# Side-chain changes in a minibinder against a bacterial dioxygenase-domain protein

A phenylalanine on a target loop, surrounded by several binder side chains, was the most distinctive residue of this site. The target was a bacterial protein containing an intradiol ring-cleavage dioxygenase domain, and the binder was a helical miniprotein of 69 residues. All structures and binding effects described here were computed, not measured.

Target sequence: MTASALRLGIALLLLGSAPLLTTAQPACAPTAPDMEGPFYKPGAPTRESTGKGFVVSGTVKSAGSCAPIGAARVEWWQANPRGTYDDEHRGTLVTRSDGTYRFETDPPPPYFGRPPHIHFKVFAPGHRALTTQLYPKPGQTEMTFDLVIVKQ

Starting binder sequence: MEAREQIADLLIEFLPGVTRELVEENVQQFKELHGLDEKTARREFYKFPGEHFLNPEQRARVLALVERI

Predicted complex (target, then binder):
Amino acid sequence: MTASALRLGIALLLLGSAPLLTTAQPACAPTAPDMEGPFYKPGAPTRESTGKGFVVSGTVKSAGSCAPIGAARVEWWQANPRGTYDDEHRGTLVTRSDGTYRFETDPPPPYFGRPPHIHFKVFAPGHRALTTQLYPKPGQTEMTFDLVIVKQ
Amino acid sequence: MEAREQIADLLIEFLPGVTRELVEENVQQFKELHGLDEKTARREFYKFPGEHFLNPEQRARVLALVERI
Repeated sequence: MTASALRLGIALLLLGSAPLLTTAQPACAPTAPDMEGPFYKPGAPTRESTGKGFVVSGTVKSAGSCAPIGAARVEWWQANPRGTYDDEHRGTLVTRSDGTYRFETDPPPPYFGRPPHIHFKVFAPGHRALTTQLYPKPGQTEMTFDLVIVKQ
Repeated sequence: MEAREQIADLLIEFLPGVTRELVEENVQQFKELHGLDEKTARREFYKFPGEHFLNPEQRARVLALVERI
């Protein structure tokens, strides 16, 4: 009766290794570009806050390798709570040596029928500039937003 | 009715939460940001409807009125 138990154990081990589908995921896919819109303004001040109540954090990474990118420039802008674009809701950050960034802002309102959103531009040496948007979900006070950019 | 007023009425009809005050504030902010005169600012700002804002028929109506500003 011992041989039957060993054969069953071998079959279970072979079946248990079947999650190979998880290895088909693309490594560090690029963040999709999105429209710039009409209100981008270069030269936003370096700061870590454009308001209170919503925290954005994440890592800037090189596509494919997932290598974090230190000293990348991250710019953001958004509508203020009234639904207009002022200078108080624009900011610039530089990622830490581990590629991380974090800022706090006012929760963005809906804008002209669009869902709430925050605009981003990302720049790093040897990489194509990225223009994209983050879409906060209802009731969130924070989001992680990784920014995966493509080499030139 | 002036074309700019007709466009504002359409945006209010088509886009939830848009008011005439909001339209005027955004036009003025766009004007100041880009250093434009009033007429040019309205023409250029109103061209930003997209797939996320307006459907093709709504966009065509707005853009036809933009030509009359």

Each variant was made from, and compared with, the running best, initially the starting binder. Changes were carried forward only where stated.

## Helix 2 and its neighbours

The first variant had tyrosine in place of Glu25, which formed a salt bridge with target Arg82, and lysine in place of Gln29, which touched target Thr84 and Tyr85. These changes rendered the binder far less potent in predicted binding. No reliable bound arrangement emerged, so contacts could not explain the loss.

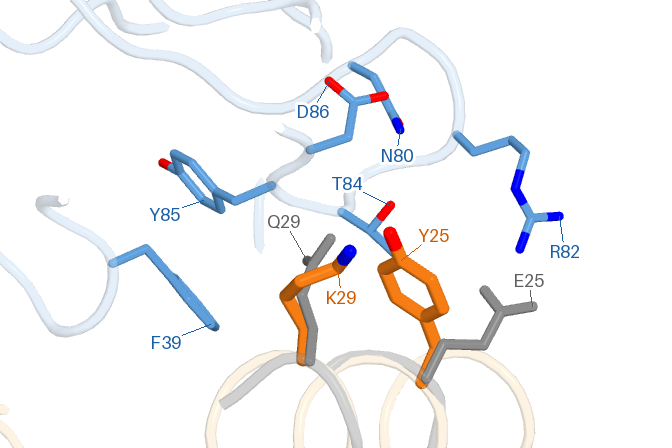
Tyr25 and Lys29 are overlaid on the earlier pose near target Arg82, Thr84 and Tyr85, with old side chains gray, new ones orange and target residues blue. The close-ups each come from a single predicted structure, whose polar contacts are dashed; the description keeps to bonds found in a majority of the models.

Isoleucine in place of Val18 accompanied threonine in place of Asn26. Both original residues touched target Phe112, and the asparagine hydrogen-bonded to target Tyr111 and the Gly83 backbone. The pair made for a worse predicted binder, with an uncertain pose. Threonine may have been too short to make both bonds.

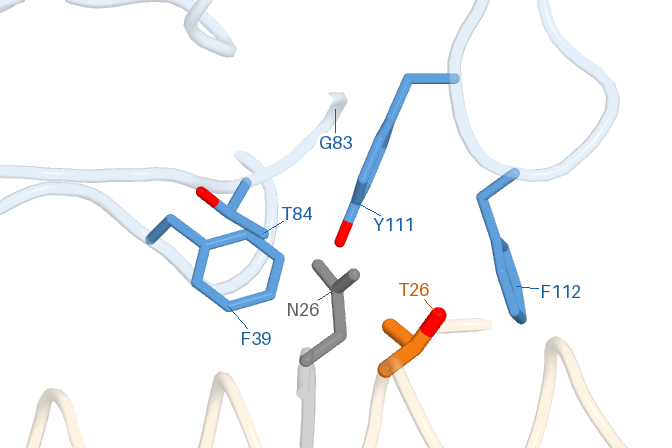
Threonine in place of Asn26 is shown near target Gly83, Tyr111 and Phe112.

Tyrosine in place of Leu22, which lay against target Gly83 and Phe112, came with isoleucine in place of Phe48, which covered target Gly37 and Pro38. Modelled binding was much weaker than that of the running best. The binder could not be placed reliably, and neither change could be singled out.

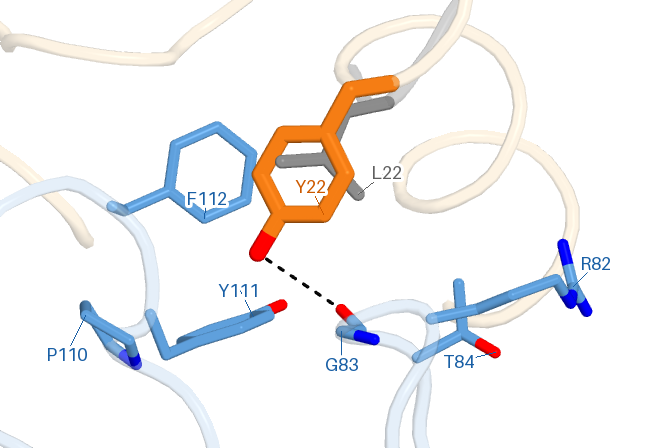
Tyrosine in place of Leu22 is shown near target Gly83 and Phe112.

Serine in place of Asn26, the partner of target Gly83 and Tyr111, was paired with lysine in place of Leu33, which rested on target Phe39 and Lys41. The prediction marked this as probably a much worse binder. No dependable pose was found, although lost hydrogen bonds or repulsion from target Lys41 were plausible causes.

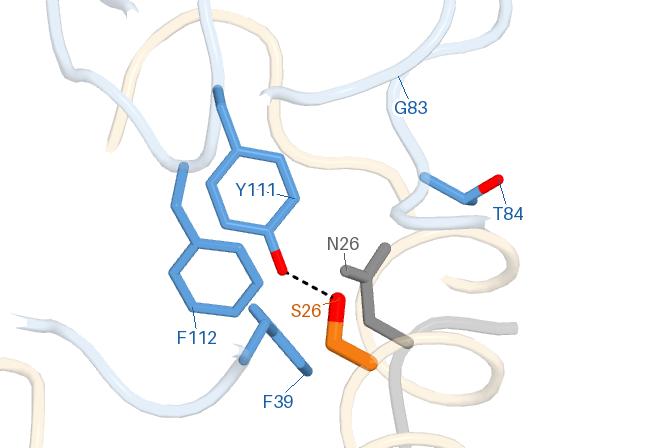
Serine in place of Asn26 is shown near target Gly83 and Tyr111.

## Around target Phe112 and Gly83

Phenylalanine in place of Leu15 altered a binder loop residue touching target Phe112 and Gly113. All told, the variant was predicted to bind more strongly, and it became the running best. The ring kept both partners, while binder Asn26 lost contact with target Phe39, and binder Phe45 with target Phe112. A flat aromatic face may have fitted the target's ring and glycine backbone better.

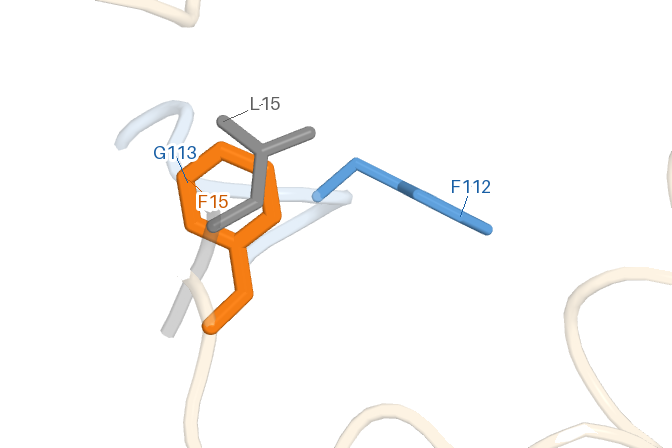
Phenylalanine in place of Leu15 is shown with target Phe112 and Gly113.

Next came phenylalanine in place of Glu25, which paired with target Arg82 and touched target Thr84. The modelled interface bound far worse. The threonine contact remained, but the salt bridge disappeared and binder Phe30 left target Phe39. A bulky ring was probably ill suited to this polar edge.

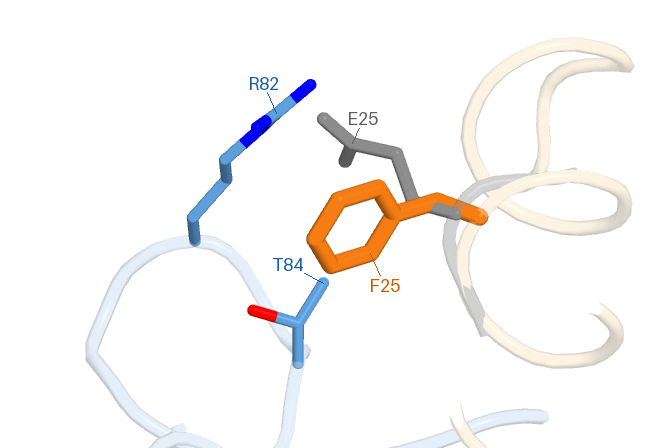
Phenylalanine in place of Glu25 is shown with target Arg82 and Thr84.

Arginine in place of Phe15 and valine in place of Leu22 changed two residues resting on target Phe112. Together they rendered the binder far less potent in predicted binding. The arginine hydrogen-bonded to that residue's backbone instead of packing against it, and the valine did not reach target Gly83. Reduced hydrophobic cover probably outweighed contacts gained elsewhere.

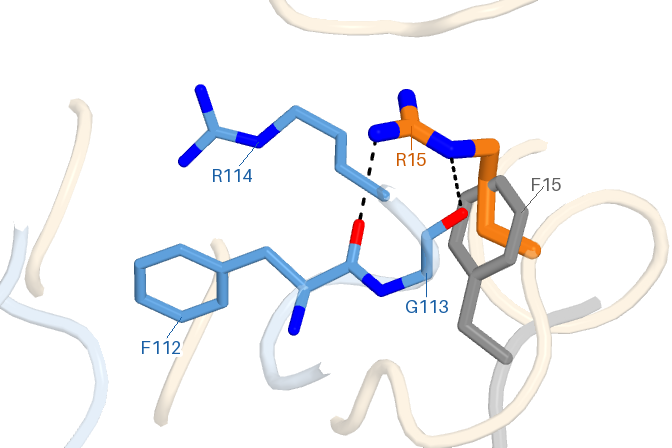
Arginine in place of Phe15 is shown with target Phe112, Gly113 and Arg114.

Leucine in place of Phe15, beside target Phe112 and Gly113, was combined with proline in place of Asn26, which bridged target Gly83 and Tyr111. This made for a much worse computed binder. The leucine only grazed target Phe112, and both of the asparagine's hydrogen bonds vanished. Proline may also have distorted helix 2, which lost further contacts.

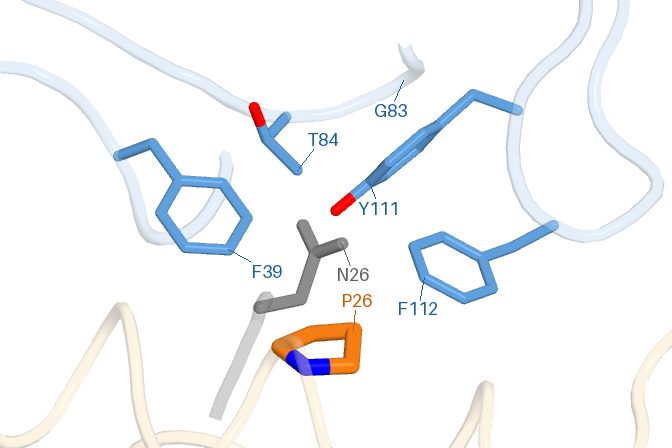
Proline in place of Asn26 is shown near target Gly83, Tyr111 and Phe112.

## Around target Phe39 and Tyr85

Asparagine in place of Gln29 shortened a side chain that touched target Thr84 and Tyr85 and hydrogen-bonded to the latter's backbone. Predicted binding was on par with that of the running best. The hydrogen bond survived without the packing, suggesting that the extra length contributed little.

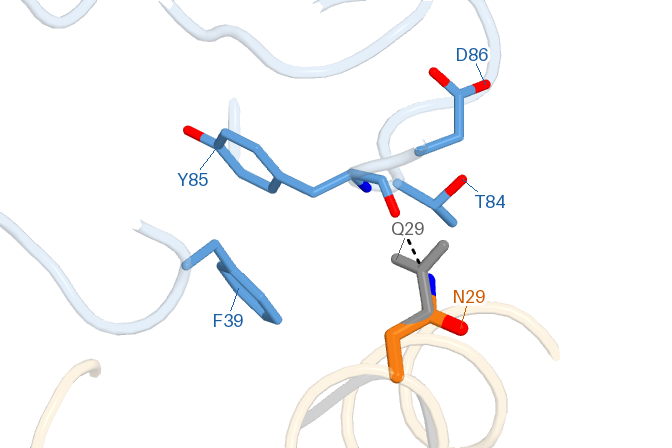
Asparagine in place of Gln29 is shown near target Thr84 and Tyr85.

Valine in place of Leu33, which touched target Phe39 and Lys41, came with valine in place of Pro49, which had no persistent target contact. The prediction marked this as probably a far better binder, and both changes joined Phe15 in the running best. Binder Val33 kept the leucine's partners, and Val49 still lacked a steady one. Binder Gln29 gained target Phe39, binder Phe45 regained target Phe112, and binder Glu32 approached the like-charged target Asp87. The smaller residue may have let helix 2 settle, or removing proline may have steadied helix 3; the effects were not separated.

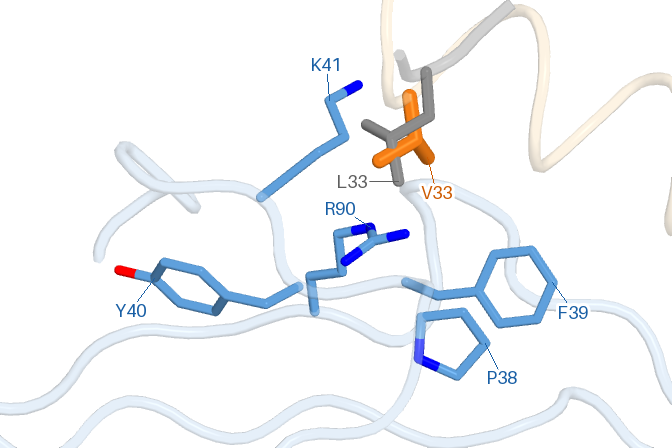
Valine in place of Leu33 is shown near target Phe39 and Lys41.

Phenylalanine in place of Val33 enlarged the residue facing target Phe39 and Lys41. All told, the variant was expected to bind much more weakly. The ring additionally reached target Tyr40 and Arg90, but binder Phe45 lost target Phe39. Its bulk may have disturbed neighbouring packing despite the added contacts.

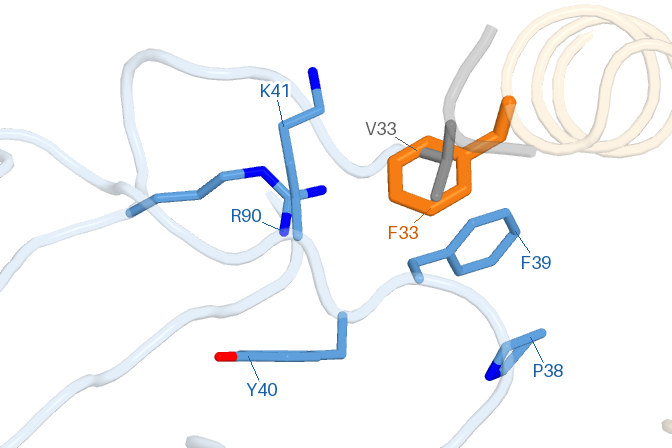
Phenylalanine in place of Val33 is shown with target Phe39, Tyr40, Lys41 and Arg90.

Tyrosine in place of Arg4, a helix 1 residue without steady target contact, accompanied glutamate in place of Gln29, which touched target Phe39 and Tyr85. The modelled interface bound about as well as before. The glutamate kept that packing but exchanged the backbone hydrogen bond for a salt bridge with target Arg90. Repulsion from nearby target Asp87 may have offset any gain.

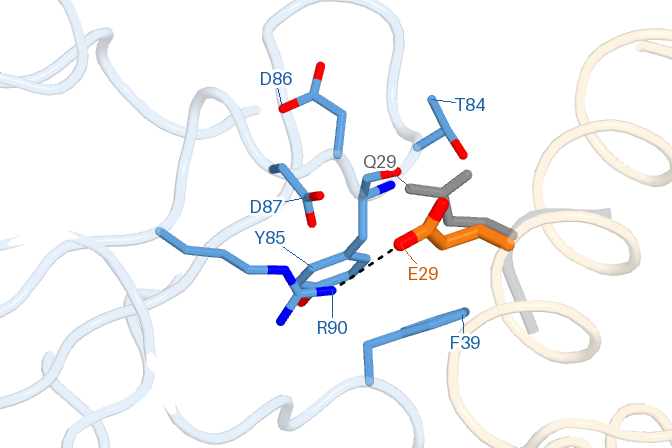
Glutamate in place of Gln29 is shown near target Tyr85, Asp87 and Arg90.

Alanine in place of Glu25, which by now touched only target Thr84, was tried with glutamate in place of Gln29, beside target Phe39 and Tyr85. The pair rendered the binder neither more nor less potent in predicted binding. The new glutamate again paired with target Arg90, while the alanine scarcely reached target Thr84, suggesting that this contact was dispensable.

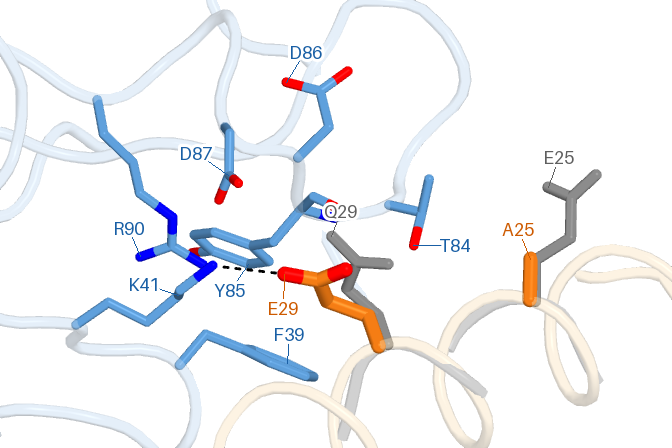
Binder Ala25 and Glu29 are shown near target Thr84, Asp87 and Arg90.

Glutamate in place of Gln29, the hydrogen-bond partner of target Tyr85, was then examined alone. It made for an essentially unchanged predicted binder. The salt bridge to target Arg90 recurred, apparently balanced by the lost hydrogen bond and the closeness of target Asp87.

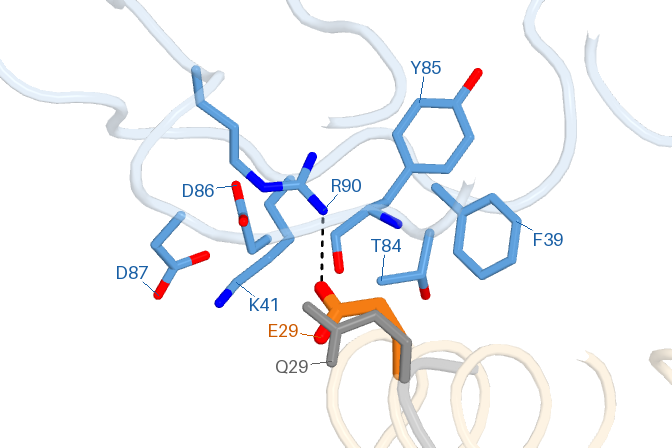
Glutamate in place of Gln29 is shown with target Phe39, Tyr85, Asp87 and Arg90.

Glutamate in place of Gln28 altered a helix 2 position with no lasting target contact. Computed binding was on par with that of the running best. The glutamate likewise found no partner, which probably explained its neutrality.

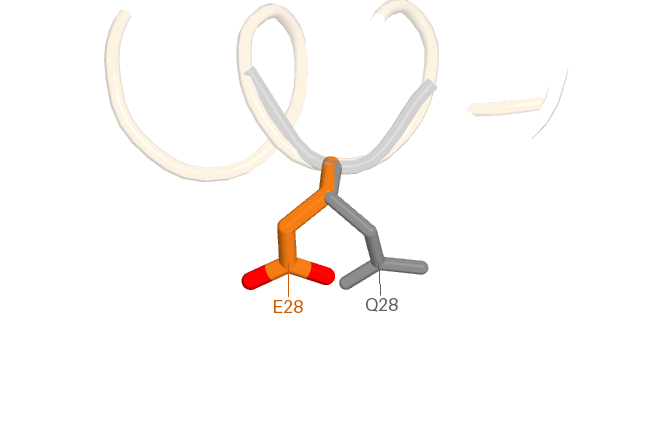
Glutamate in place of Gln28 is shown with no target residue near enough to draw.

## The target Met35 loop and Tyr111

Tryptophan in place of Phe48, which covered target Met35, Gly37 and Pro38, came with leucine in place of His52, which also touched that methionine. The prediction marked this as probably a much worse binder. The tryptophan gained target Tyr111 but left Met35, which the leucine only brushed. Uncovering the methionine may have contributed.

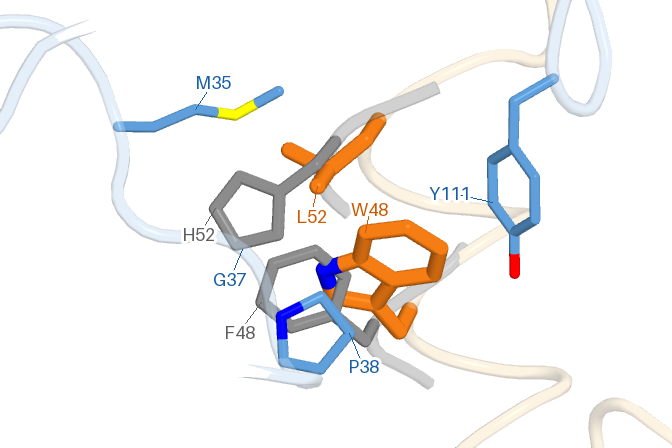
Binder Trp48 and Leu52 are shown with target Met35, Gly37, Pro38 and Tyr111.

Methionine in place of Asn26 changed the residue hydrogen-bonded to target Gly83 and Tyr111. All told, the variant was predicted to bind far more weakly. The methionine lay against target Phe39, Tyr111 and Phe112 but made neither bond. Hydrophobic contact apparently could not replace a compact amide, even among aromatic rings.

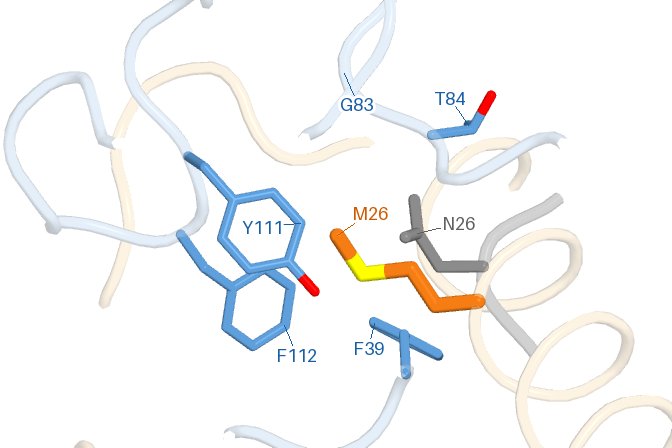
Methionine in place of Asn26 is shown with target Phe39, Tyr111 and Phe112.

Glutamate in place of Gln29, beside target Phe39 and Tyr85, was combined with leucine in place of His52, beside target Met35. The modelled interface bound worse. The glutamate paired with target Arg90 as before, while the leucine hardly met target Met35 and binder Phe48 lost it. Because the glutamate alone had been neutral, the leucine was the likelier cause.

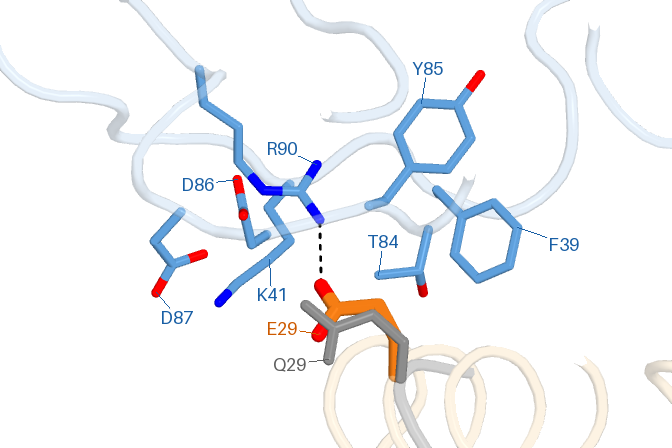
Glutamate in place of Gln29 is shown near target Tyr85 and Arg90.

Glutamine in place of Asn26, the link to target Gly83 and Tyr111, accompanied tyrosine in place of Phe48, over target Met35, Gly37 and Pro38. These changes rendered the binder far less potent in predicted binding. The glutamine kept both hydrogen bonds, and the tyrosine added one to the target Gly37 backbone but left Met35. Binder Leu22 lost target Gly83, and binder Phe45 and Phe53 lost target Phe112. Either larger side chain may have displaced the surrounding packing.

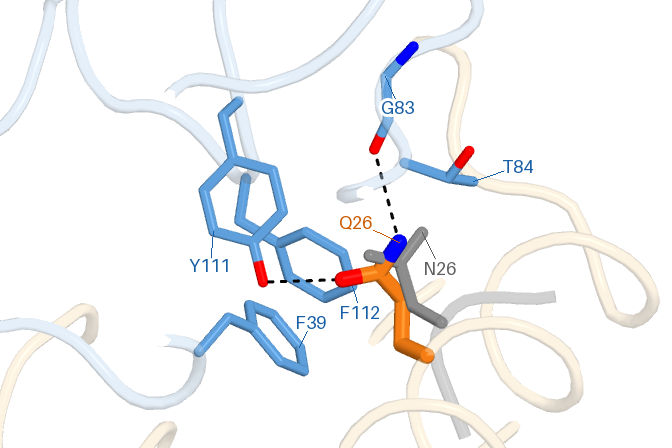
Glutamine in place of Asn26 is shown with target Gly83, Tyr111 and Phe112.

## The interface as a whole

The best design carried phenylalanine in place of Leu15 and valine in place of both Leu33 and Pro49. It was predicted to bind far better than the starting binder, through a confidently modelled interface.

Final binder sequence: MEAREQIADLLIEFFPGVTRELVEENVQQFKEVHGLDEKTARREFYKFVGEHFLNPEQRARVLALVERI

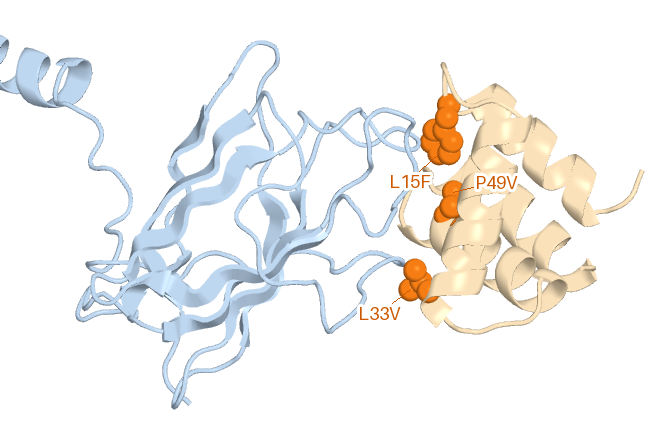
The final complex is shown with the target pale blue, the binder pale orange and side chains differing from the start as orange spheres.

The predictions favored a hydrophobic enclosure of target Phe112, formed by binder Phe15, Val18, Val23, Phe45 and Phe53, with phenylalanine preferred to leucine at position 15. They favored asparagine at binder position 26, bonded to target Gly83 and Tyr111; every variant replacing it fared worse, although only methionine was tried alone. They also favored keeping binder Leu22 against target Gly83, keeping binder Phe48 and His52 over the target Met35 loop, and placing valines together at binder positions 33 and 49.

The binder's polar edge tolerated alanine at 25, glutamate at 28, and asparagine or glutamate at 29. The predictions disfavored aromatic bulk at binder positions 25 and 33, and variants that gained hydrogen bonds while giving up packing around target Phe112.